Sequence edits to a nanobody designed against Wag31

The target is Wag31 from Mycolicibacterium sp. GF69, a protein involved in cell wall synthesis. The sequence used may be one domain of it.

Target sequence: MADLERQLAEPRDAHDPGAGRHRLTAEEVHNVAFSKPPLFKRGYDEDEVDAFLERVETTLRDPSAAGGLKPADLDGLTFSKPPIGKRGYNEDEVDSFLRLIEIELTQRS

Starting nanobody (VHH): QVQLQESGGGLVQAGGSLRLSCAASGYTVSNIRIGWYRQAPGKEREFVAAIFGGGVTIYADSVKGRFTISRDNAKNTVYLQMNSLKPEDTAVYYCAATIRRSDSTDYWGQGTQVTVSS

Predicted starting complex, target first:
């Protein structure tokens, strides 16, 4: 009985090793890269995404700075389509990375 | 520059597992983004999973909890472990590399066929 009670807080991770253990760093945000969207689709505007990631990077480096991002700042966040002639960043990849950012900001708040 | 070769595809029964490999040459996998994508007949290519230079991973919602991407730096290889396979997972699977966010092009492998029979 005691052994089962001590294991209550441990999830089984047989199919997803390493999931949820990584803390996102400013350096990882600085260096993140996304694929281009499929040929007939336009993704997210690169300049808008890059500007937002710079705010994330700054927040992770100095969480006490005024104007830092909070988890609520990601609610309803979206980006424009890129200009004509540019493909932008793959939307699904950006969206997936935004979820990691939201988790990290929540853990710091 | 970066050359990628996929392997490990094949025919598998629903509920089964496969592990795909993406062997890279010309660049170190620990320093770049490598992702897996798939394209079924008559569908657009879709994102599956990616691993970034720092080890951060992301997944499409349709594969979360079933697929795991990982990296073996000694073999310069990225893996996609696919569990609980469904007929909907049938596709040609591609790996692709992006060296820097500002780069205008990605580097793609040739693809490997995965067929999940019910």
């Amino acid at each position: 009985m005691a052994d089962l009670e001590r294991q209550l807080a441990e999830p089984r991770d047989a199919h997803d090793p390493g999931a949820g253990r990584h803390r996102l760093t400013a350096e990882e945000v600085h260096n993140v890269a996304f694929s281009k969207p499929p040929l007939f689709k336009r993704g997210y505007d690169e300049d808008e995404v890059d500007a937002f990631l710079e705010r994330v990077e700054t927040t992770l480096r100095d969480p006490s700075a005024a104007g830092g991002l909070k988890p609520a700042d990601l609610d309803g966040l979206t980006f424009s389509k890129p200009p004509i002639g540019k493909r932008g960043y793959n939307e699904d990849e950006v969206d997936s990375f935004l979820r990691l950012i939201e988790i990290e900001l929540t853990q710091r708040s | 520059q970066v050359q990628l070769q996929e392997s490990g595809g094949g025919l598998v029964q629903a509920g089964g597992s496969l592990r795909l490999s993406c062997a890279a040459s010309g660049y170190t996998v620990s320093n770049i983004r490598i992702g897996w994508y798939r394209q079924a007949p008559g569908k657009e290519r879709e994102f599956v999973a990616a691993i970034f230079g720092g080890g951060v991973t992301i997944y499409a919602d349709s594969v979360k909890g079933r697929f795991t991407i990982s990296r073996d730096n000694a073999k310069n290889t990225v893996y996609l472990q696919m569990n609980s396979l469904k007929p909907e997972d049938t596709a040609v699977y591609y790996c692709a590399a992006t060296i820097r966010r500002s780069d205008s092009t990605d580097y793609w492998g040739q693809g490997t066929q995965v067929t999940v029979s019910s």

The site includes a loop running from the target's Val32 to Lys41 and nearby helical surfaces bearing acidic, basic and hydrophobic side chains. Residues are numbered sequentially along each chain, without an antibody numbering scheme. All structures and binding effects come from computation, not measurement. Each variant is built from and compared with the template, the best design up to that point.

Variant 1. Leucine in place of the binder's Phe52, histidine in place of Arg100 and glycine in place of Ser104 are together disfavored by the calculation. In the template, Phe52 in CDR2 lies against the target's Val32 and Phe97, while the other two residues, in CDR3, only graze the target. The variant has no reliable pose. Loss of aromatic packing is a plausible cause, but the edits cannot be separated.

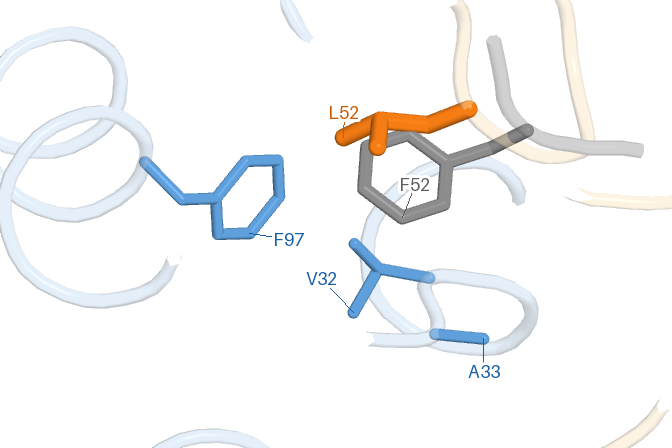
Leucine (orange, new) in place of the binder's Phe52 (gray, old), with target residues Val32, Ala33 and Phe97 (blue). In every panel, a dashed line is a polar contact in that particular model; only those that persist from model to model count as bonds in the text.

Variant 2. With isoleucine in place of the binder's Thr98 and serine in place of Arg100, the modelled interaction gets weaker. In the template, Thr98 rests on the target's Ala33 and Arg100 brushes it. The variant cannot be placed with confidence. Isoleucine may crowd the loop, or Arg100 may matter in a way its contacts do not show.

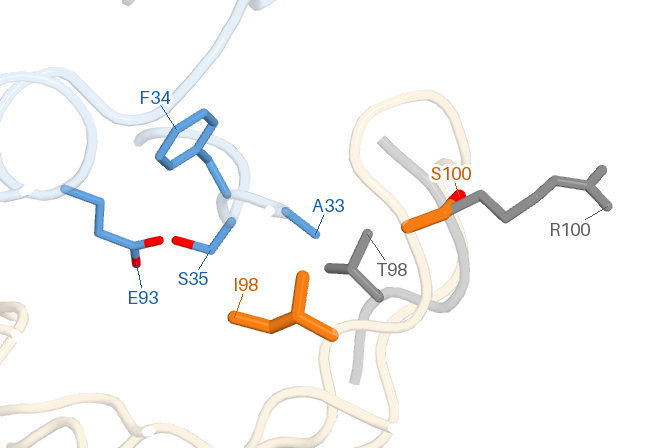
Isoleucine and serine in place of the binder's Thr98 and Arg100, with target Ala33, Phe34, Ser35 and Glu93.

Variant 3. Arginine in place of the binder's Ser102 is favored by the calculation. This CDR3 serine has no steady contact, whereas arginine forms salt bridges with the target's Glu46, Asp47 and Asp50. A long, positive side chain appears to reach an acidic cluster that serine cannot. The variant becomes the template.

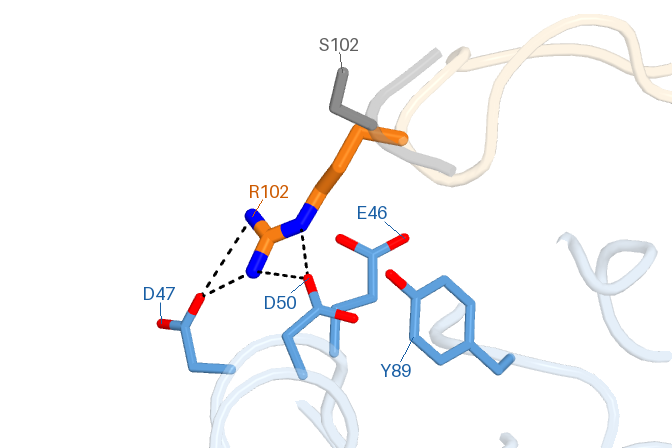
Arginine in place of the binder's Ser102, with target Glu46, Asp47, Asp50 and Tyr89.

Variant 4. Leucine in place of the binder's Ile58, lysine in place of Tyr59 and isoleucine in place of Arg101 make the modelled interaction much weaker. In the template, Ile58 lies across the target's Glu93, Ser96, Phe97 and Leu100, and the Tyr59 backbone hydrogen-bonds to Ser96. Arg101, in CDR3, hydrogen-bonds to the backbone of the target's Val29 and Val32, pairs with Asp50, and packs against Val32, Ala33, Phe34, Leu53 and Tyr89. No dependable pose emerges. Losing Arg101 is the likeliest cause, although this variant does not isolate it.

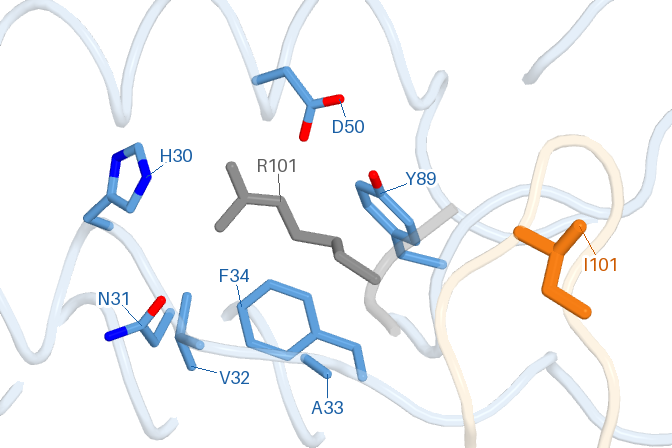
Isoleucine in place of the binder's Arg101, laid onto the template's pose, with target His30 to Phe34, Asp50 and Tyr89.

Variant 5. Methionine in place of the binder's Arg33 is strongly favored by the calculation. The CDR1 arginine lies along the target's Ala33, Phe34 and Ser35 and forms a salt bridge with Glu93; methionine keeps only a packing contact with Glu93. Fewer contacts do not explain the gain, though the broad guanidinium group may fit this space less well than a slim, unbranched chain. The edit is carried forward.

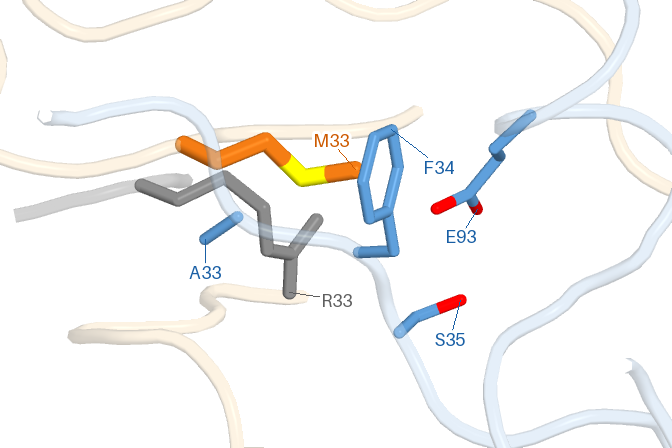
Methionine in place of the binder's Arg33, with target Ala33, Phe34, Ser35 and Glu93.

Variant 6. Asparagine in place of the binder's Thr57 leaves the modelled interaction about the same. Either residue only skims the target's Leu100. Nearby contacts are traded: the binder's Phe52, for example, leaves the target's Phe97 for Glu28 and Asn31, and the Gly54 backbone gains a hydrogen bond to Glu28. The template is retained.

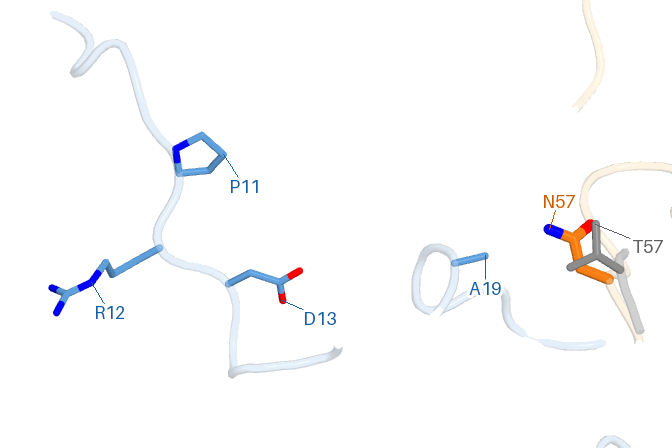
Asparagine in place of the binder's Thr57, with target Pro11, Arg12, Asp13 and Ala19.

Variant 7. The calculation is indifferent to glutamate in place of the binder's Gly55. Glycine has no steady contact, and glutamate just reaches the target's His22. The pose shifts, bringing the binder's Phe52 onto the target's Glu28 and taking Met33 off Glu93. The new charge finds no firm partner, and the edit is not kept.

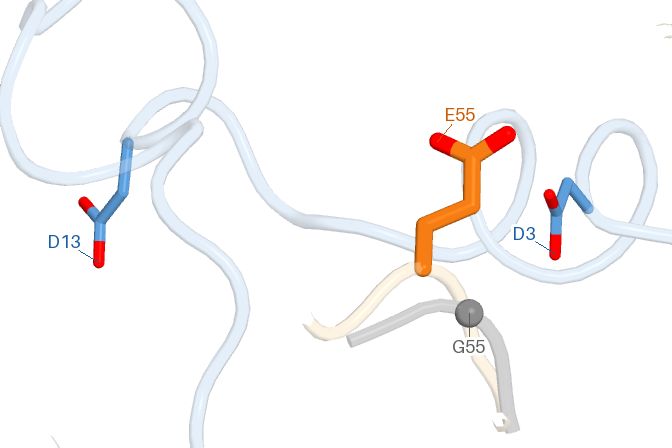
Glutamate in place of the binder's Gly55, with target Asp3 and Asp13.

Variant 8. Serine in place of the binder's Tyr59 and valine in place of Thr98 make the modelled interaction stronger. Position 59 is by now peripheral, grazing the target's Ser96 before and after. Threonine at 98 packs only against the target's Ala33, while valine also covers Phe34 and Ser35. The pose shifts, the binder's Ser70 meets the target's His15, and Met33 loses its packing on Glu93. Exchanging a hydroxyl for a methyl may improve the fit to the loop without adding bulk, but neither edit is tested alone. Both enter the template.

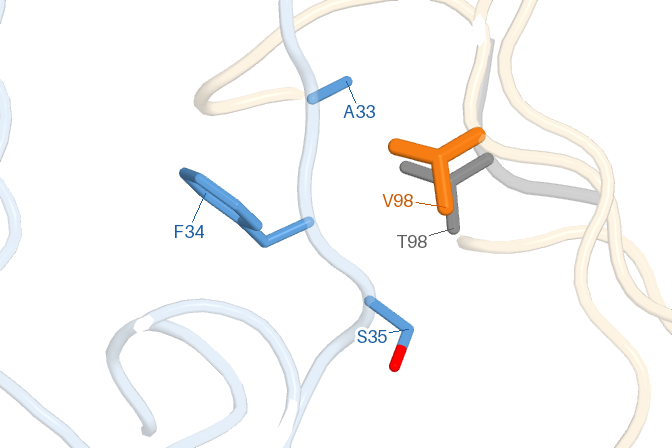
Valine in place of the binder's Thr98, with target Ala33, Phe34 and Ser35.

Variant 9. The calculation favors the combination of asparagine in place of the binder's Thr28, arginine in place of Val56 and serine in place of Asp103. Position 28 has no steady contact either way, and position 103 keeps its backbone hydrogen bond to the target's Lys36. Val56, in CDR2, packs against the target's His22, Leu24 and Glu28. Arginine instead hydrogen-bonds to the backbone of His22 and Arg23, forms a salt bridge with Glu28, and lies against Leu24 and Leu100. The binder's Ser70 leaves the target's His15. Arginine's ability to combine polar bonding with packing is the probable, though unisolated, source of the gain. All three edits are kept.

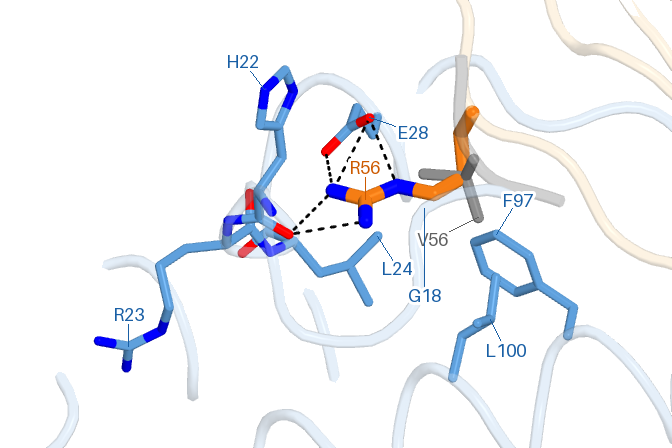
Arginine in place of the binder's Val56, with target His22, Arg23, Leu24, Glu28, Phe97 and Leu100.

Variant 10. Tyrosine in place of the binder's Phe52 is neutral in the calculation. The ring stays on the target's Val32, gives up Phe97, and gains packing and a hydrogen bond to the backbone at Ala33. These changes seem to offset one another, and phenylalanine stays.

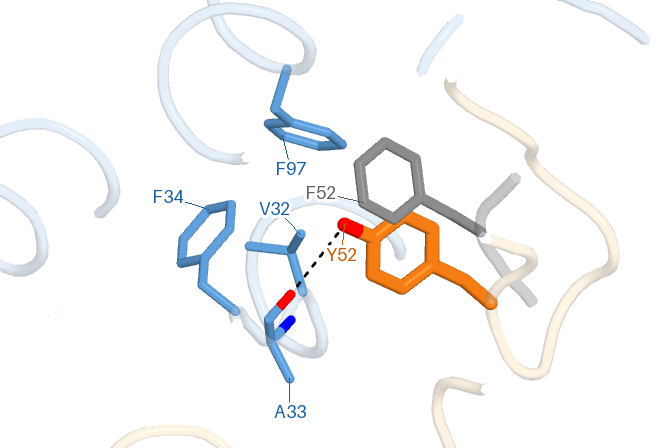
Tyrosine in place of the binder's Phe52, with target Val32, Ala33, Phe34 and Phe97.

Variant 11. With tryptophan in place of the binder's Phe52, the modelled interaction gets weaker. Tryptophan retains the target's Val32 and Phe97, adds Phe34 and hydrogen-bonds to the Ala33 backbone, and the binder's Met33 gains contacts too. The contacts do not account for the loss; the space may simply suit a single ring better.

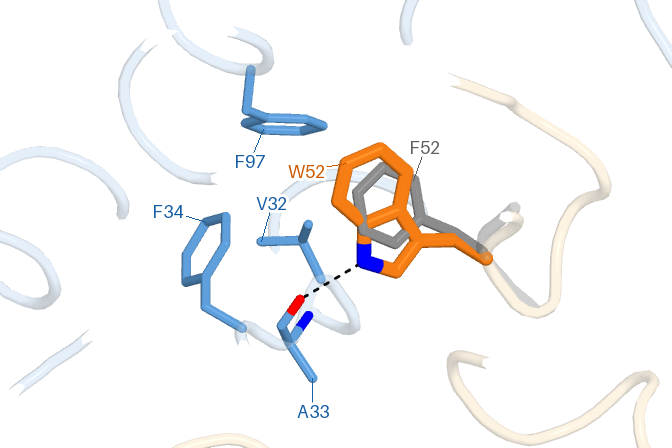
Tryptophan in place of the binder's Phe52, with target Val32, Ala33, Phe34 and Phe97.

Variant 12. Isoleucine in place of the binder's Met33, tryptophan in place of Gly55 and glutamine in place of Arg102 are strongly disfavored by the calculation. In the template, Met33 touches the target only lightly and Gly55 has no steady contact, but Arg102 engages the target's Glu46, Asp47 and Asp50. The variant's placement is uncertain. Neutral glutamine cannot form those salt bridges, although branching at 33 or bulk at 55 could also contribute.

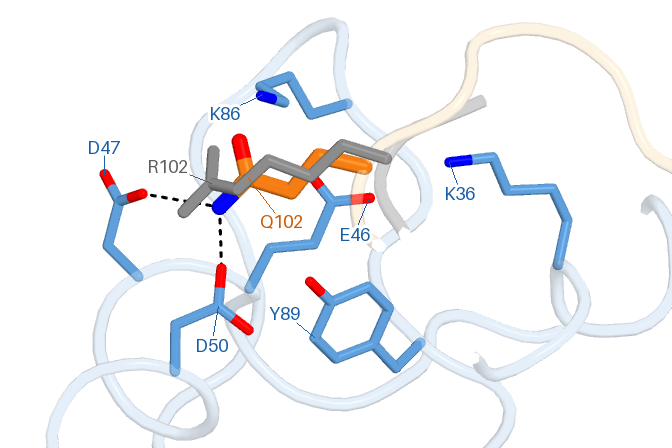
Glutamine in place of the binder's Arg102, with target Lys36, Glu46, Asp47, Asp50, Lys86 and Tyr89.

Variant 13. Leucine in place of the binder's Arg101 makes the modelled interaction much weaker. The template's arginine bonds to the backbone of the target's Val29, His30 and Val32, pairs with Asp50, and packs against Val32, Ala33, Leu53 and Tyr89. This edit alone leaves no trustworthy pose. Hydrophobic bulk appears unable to substitute for arginine's reach, charge and hydrogen-bond donors.

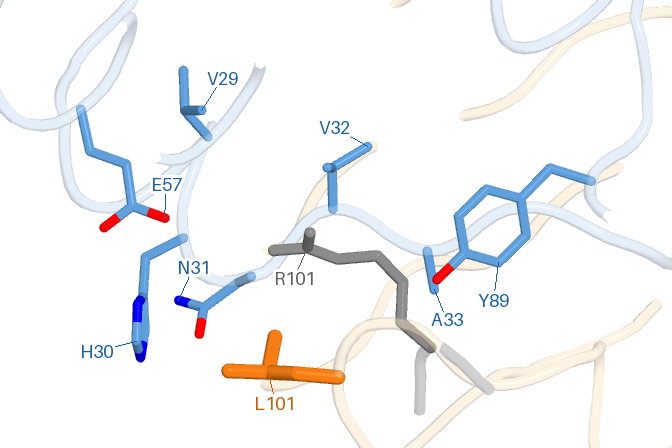
Leucine in place of the binder's Arg101, with target Val29 to Ala33, Glu57 and Tyr89.

Variant 14. Lysine in place of the binder's Met33 produces no clear change in the modelled interaction. Methionine grazes the target's Ala33, Ser35 and Glu93, whereas lysine forms a salt bridge with Glu93. Positive charge is therefore tolerated in this template, which suggests that the drawback of Arg33 is its shape. Methionine remains.

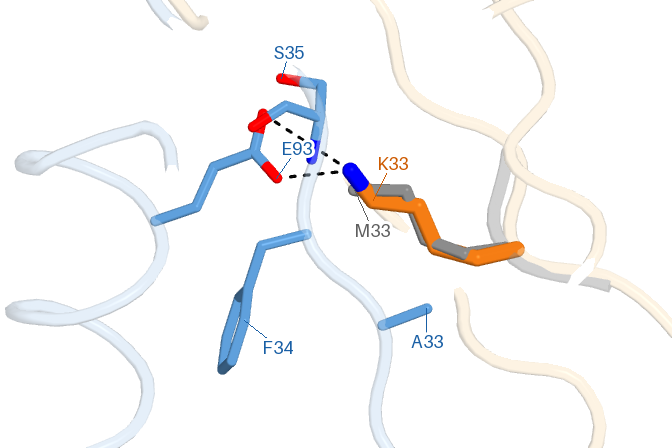
Lysine in place of the binder's Met33, with target Ala33, Phe34, Ser35 and Glu93.

Variant 15. With lysine in place of the binder's Arg102, the modelled interaction holds steady. Lysine keeps the salt bridges to the target's Asp47 and Asp50 and only packs against Glu46, but it also escapes arginine's proximity to the like-charged Lys86. Either long, positive side chain seems to serve, and the template is unchanged.

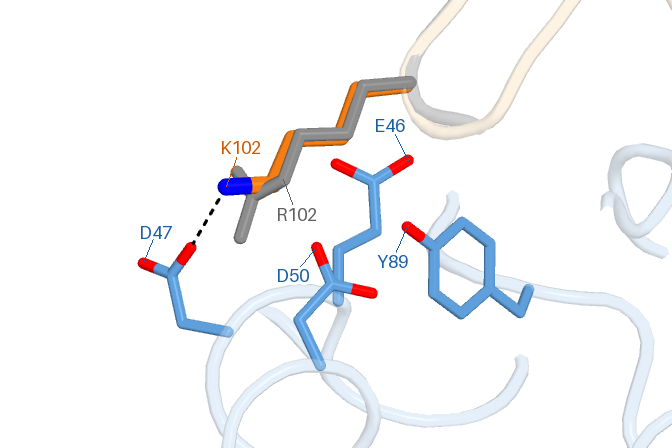
Lysine in place of the binder's Arg102, with target Glu46, Asp47, Asp50 and Tyr89.

Variant 16. Aspartate in place of the binder's Ser59 is neither favored nor disfavored by the calculation. Serine brushes the target's Ser96 and Arg99; aspartate brushes only Ser96 and forms no salt bridge with Arg99. The side chain appears to contribute little, and serine is retained.

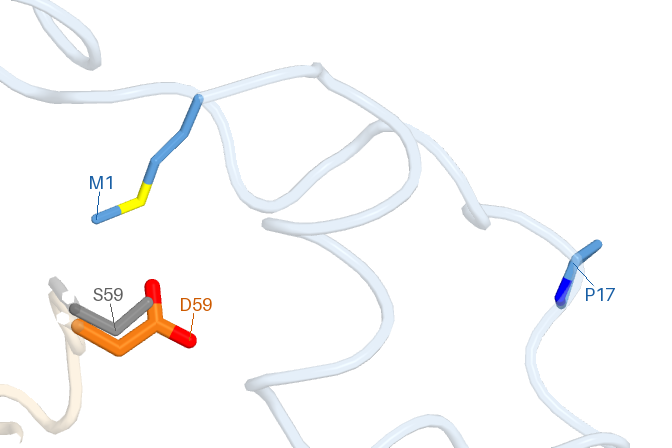
Aspartate in place of the binder's Ser59, with target Met1 and Pro17.

Variant 17. Lysine in place of the binder's Arg56, isoleucine in place of Arg101 and glycine in place of Ser104 leave the modelled interaction far weaker. In the template, Arg56 bonds to the target's His22, Arg23 and Glu28, Arg101 to the backbone around Val32 and to Asp50, and Ser104 merely grazes Lys36. No pose is well defined. Given variant 13, losing Arg101 could be enough, so little can be concluded about the other edits.

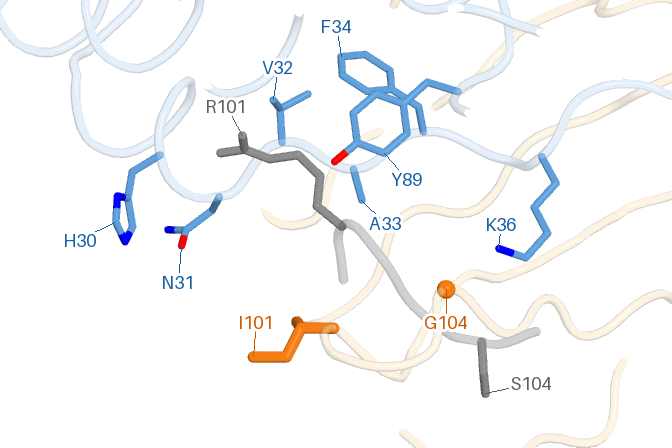
Isoleucine and glycine in place of the binder's Arg101 and Ser104, laid onto the template's pose, with target His30 to Phe34, Lys36 and Tyr89.

Variant 18. Serine in place of the binder's Asp106 is disfavored by the calculation. This CDR3 aspartate rests against the target's Ser35 and hydrogen-bonds to the Lys36 backbone, while serine has no steady contact. The binder's Arg102 also loses its salt bridge to the target's Glu46, and Ser103 its hydrogen bond to Lys36. Asp106 thus seems to help hold the rest of CDR3 in position.

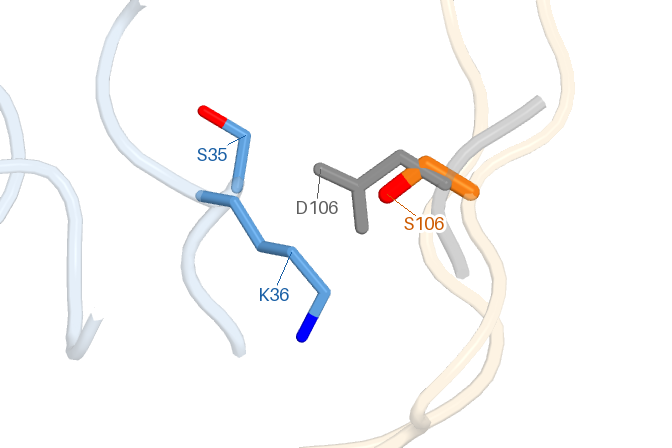
Serine in place of the binder's Asp106, with target Ser35 and Lys36.

The best design overall is variant 9, which carries Asn28, Met33, Arg56, Ser59, Val98, Arg102 and Ser103. Its modelled interaction is much stronger than that of the starting nanobody, and its interface is predicted with confidence.

Final sequence: QVQLQESGGGLVQAGGSLRLSCAASGYNVSNIMIGWYRQAPGKEREFVAAIFGGGRTISADSVKGRFTISRDNAKNTVYLQMNSLKPEDTAVYYCAAVIRRRSSTDYWGQGTQVTVSS

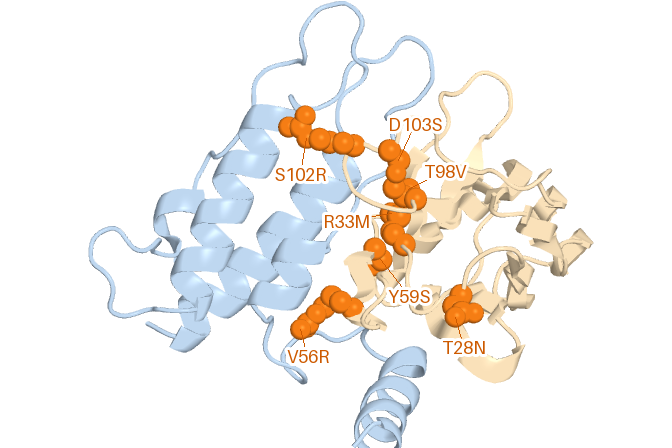
The final complex, with the target in pale blue, the binder in pale orange and the side chains that differ from the start as orange spheres.

The predictions favor a binder anchored through CDR3. Position 101 calls for arginine, reaching the backbone of the target's Val29, His30 and Val32 and the charge of Asp50. Position 102 calls for arginine or lysine facing the target's acidic cluster, and position 106 for aspartate against the Lys36 backbone. Elsewhere, the calculation prefers a single aromatic ring at 52, over the target's Val32, and a slim, unbranched chain at 33. Arg56 and Val98 fit their surroundings well, although each is favored only in combination with other edits.

The binder's Tyr37, Phe47, Ile58 and Asp61 complete the interface along the target's helix from Asp92 to Leu100, but none is tested alone. The single edits at binder positions 55, 57 and 59 make little predicted difference. The predictions argue against an aliphatic residue at 101, arginine at 33, tryptophan at 52, and serine at 102 or 106, and they show that added contacts do not always bring a stronger modelled interaction.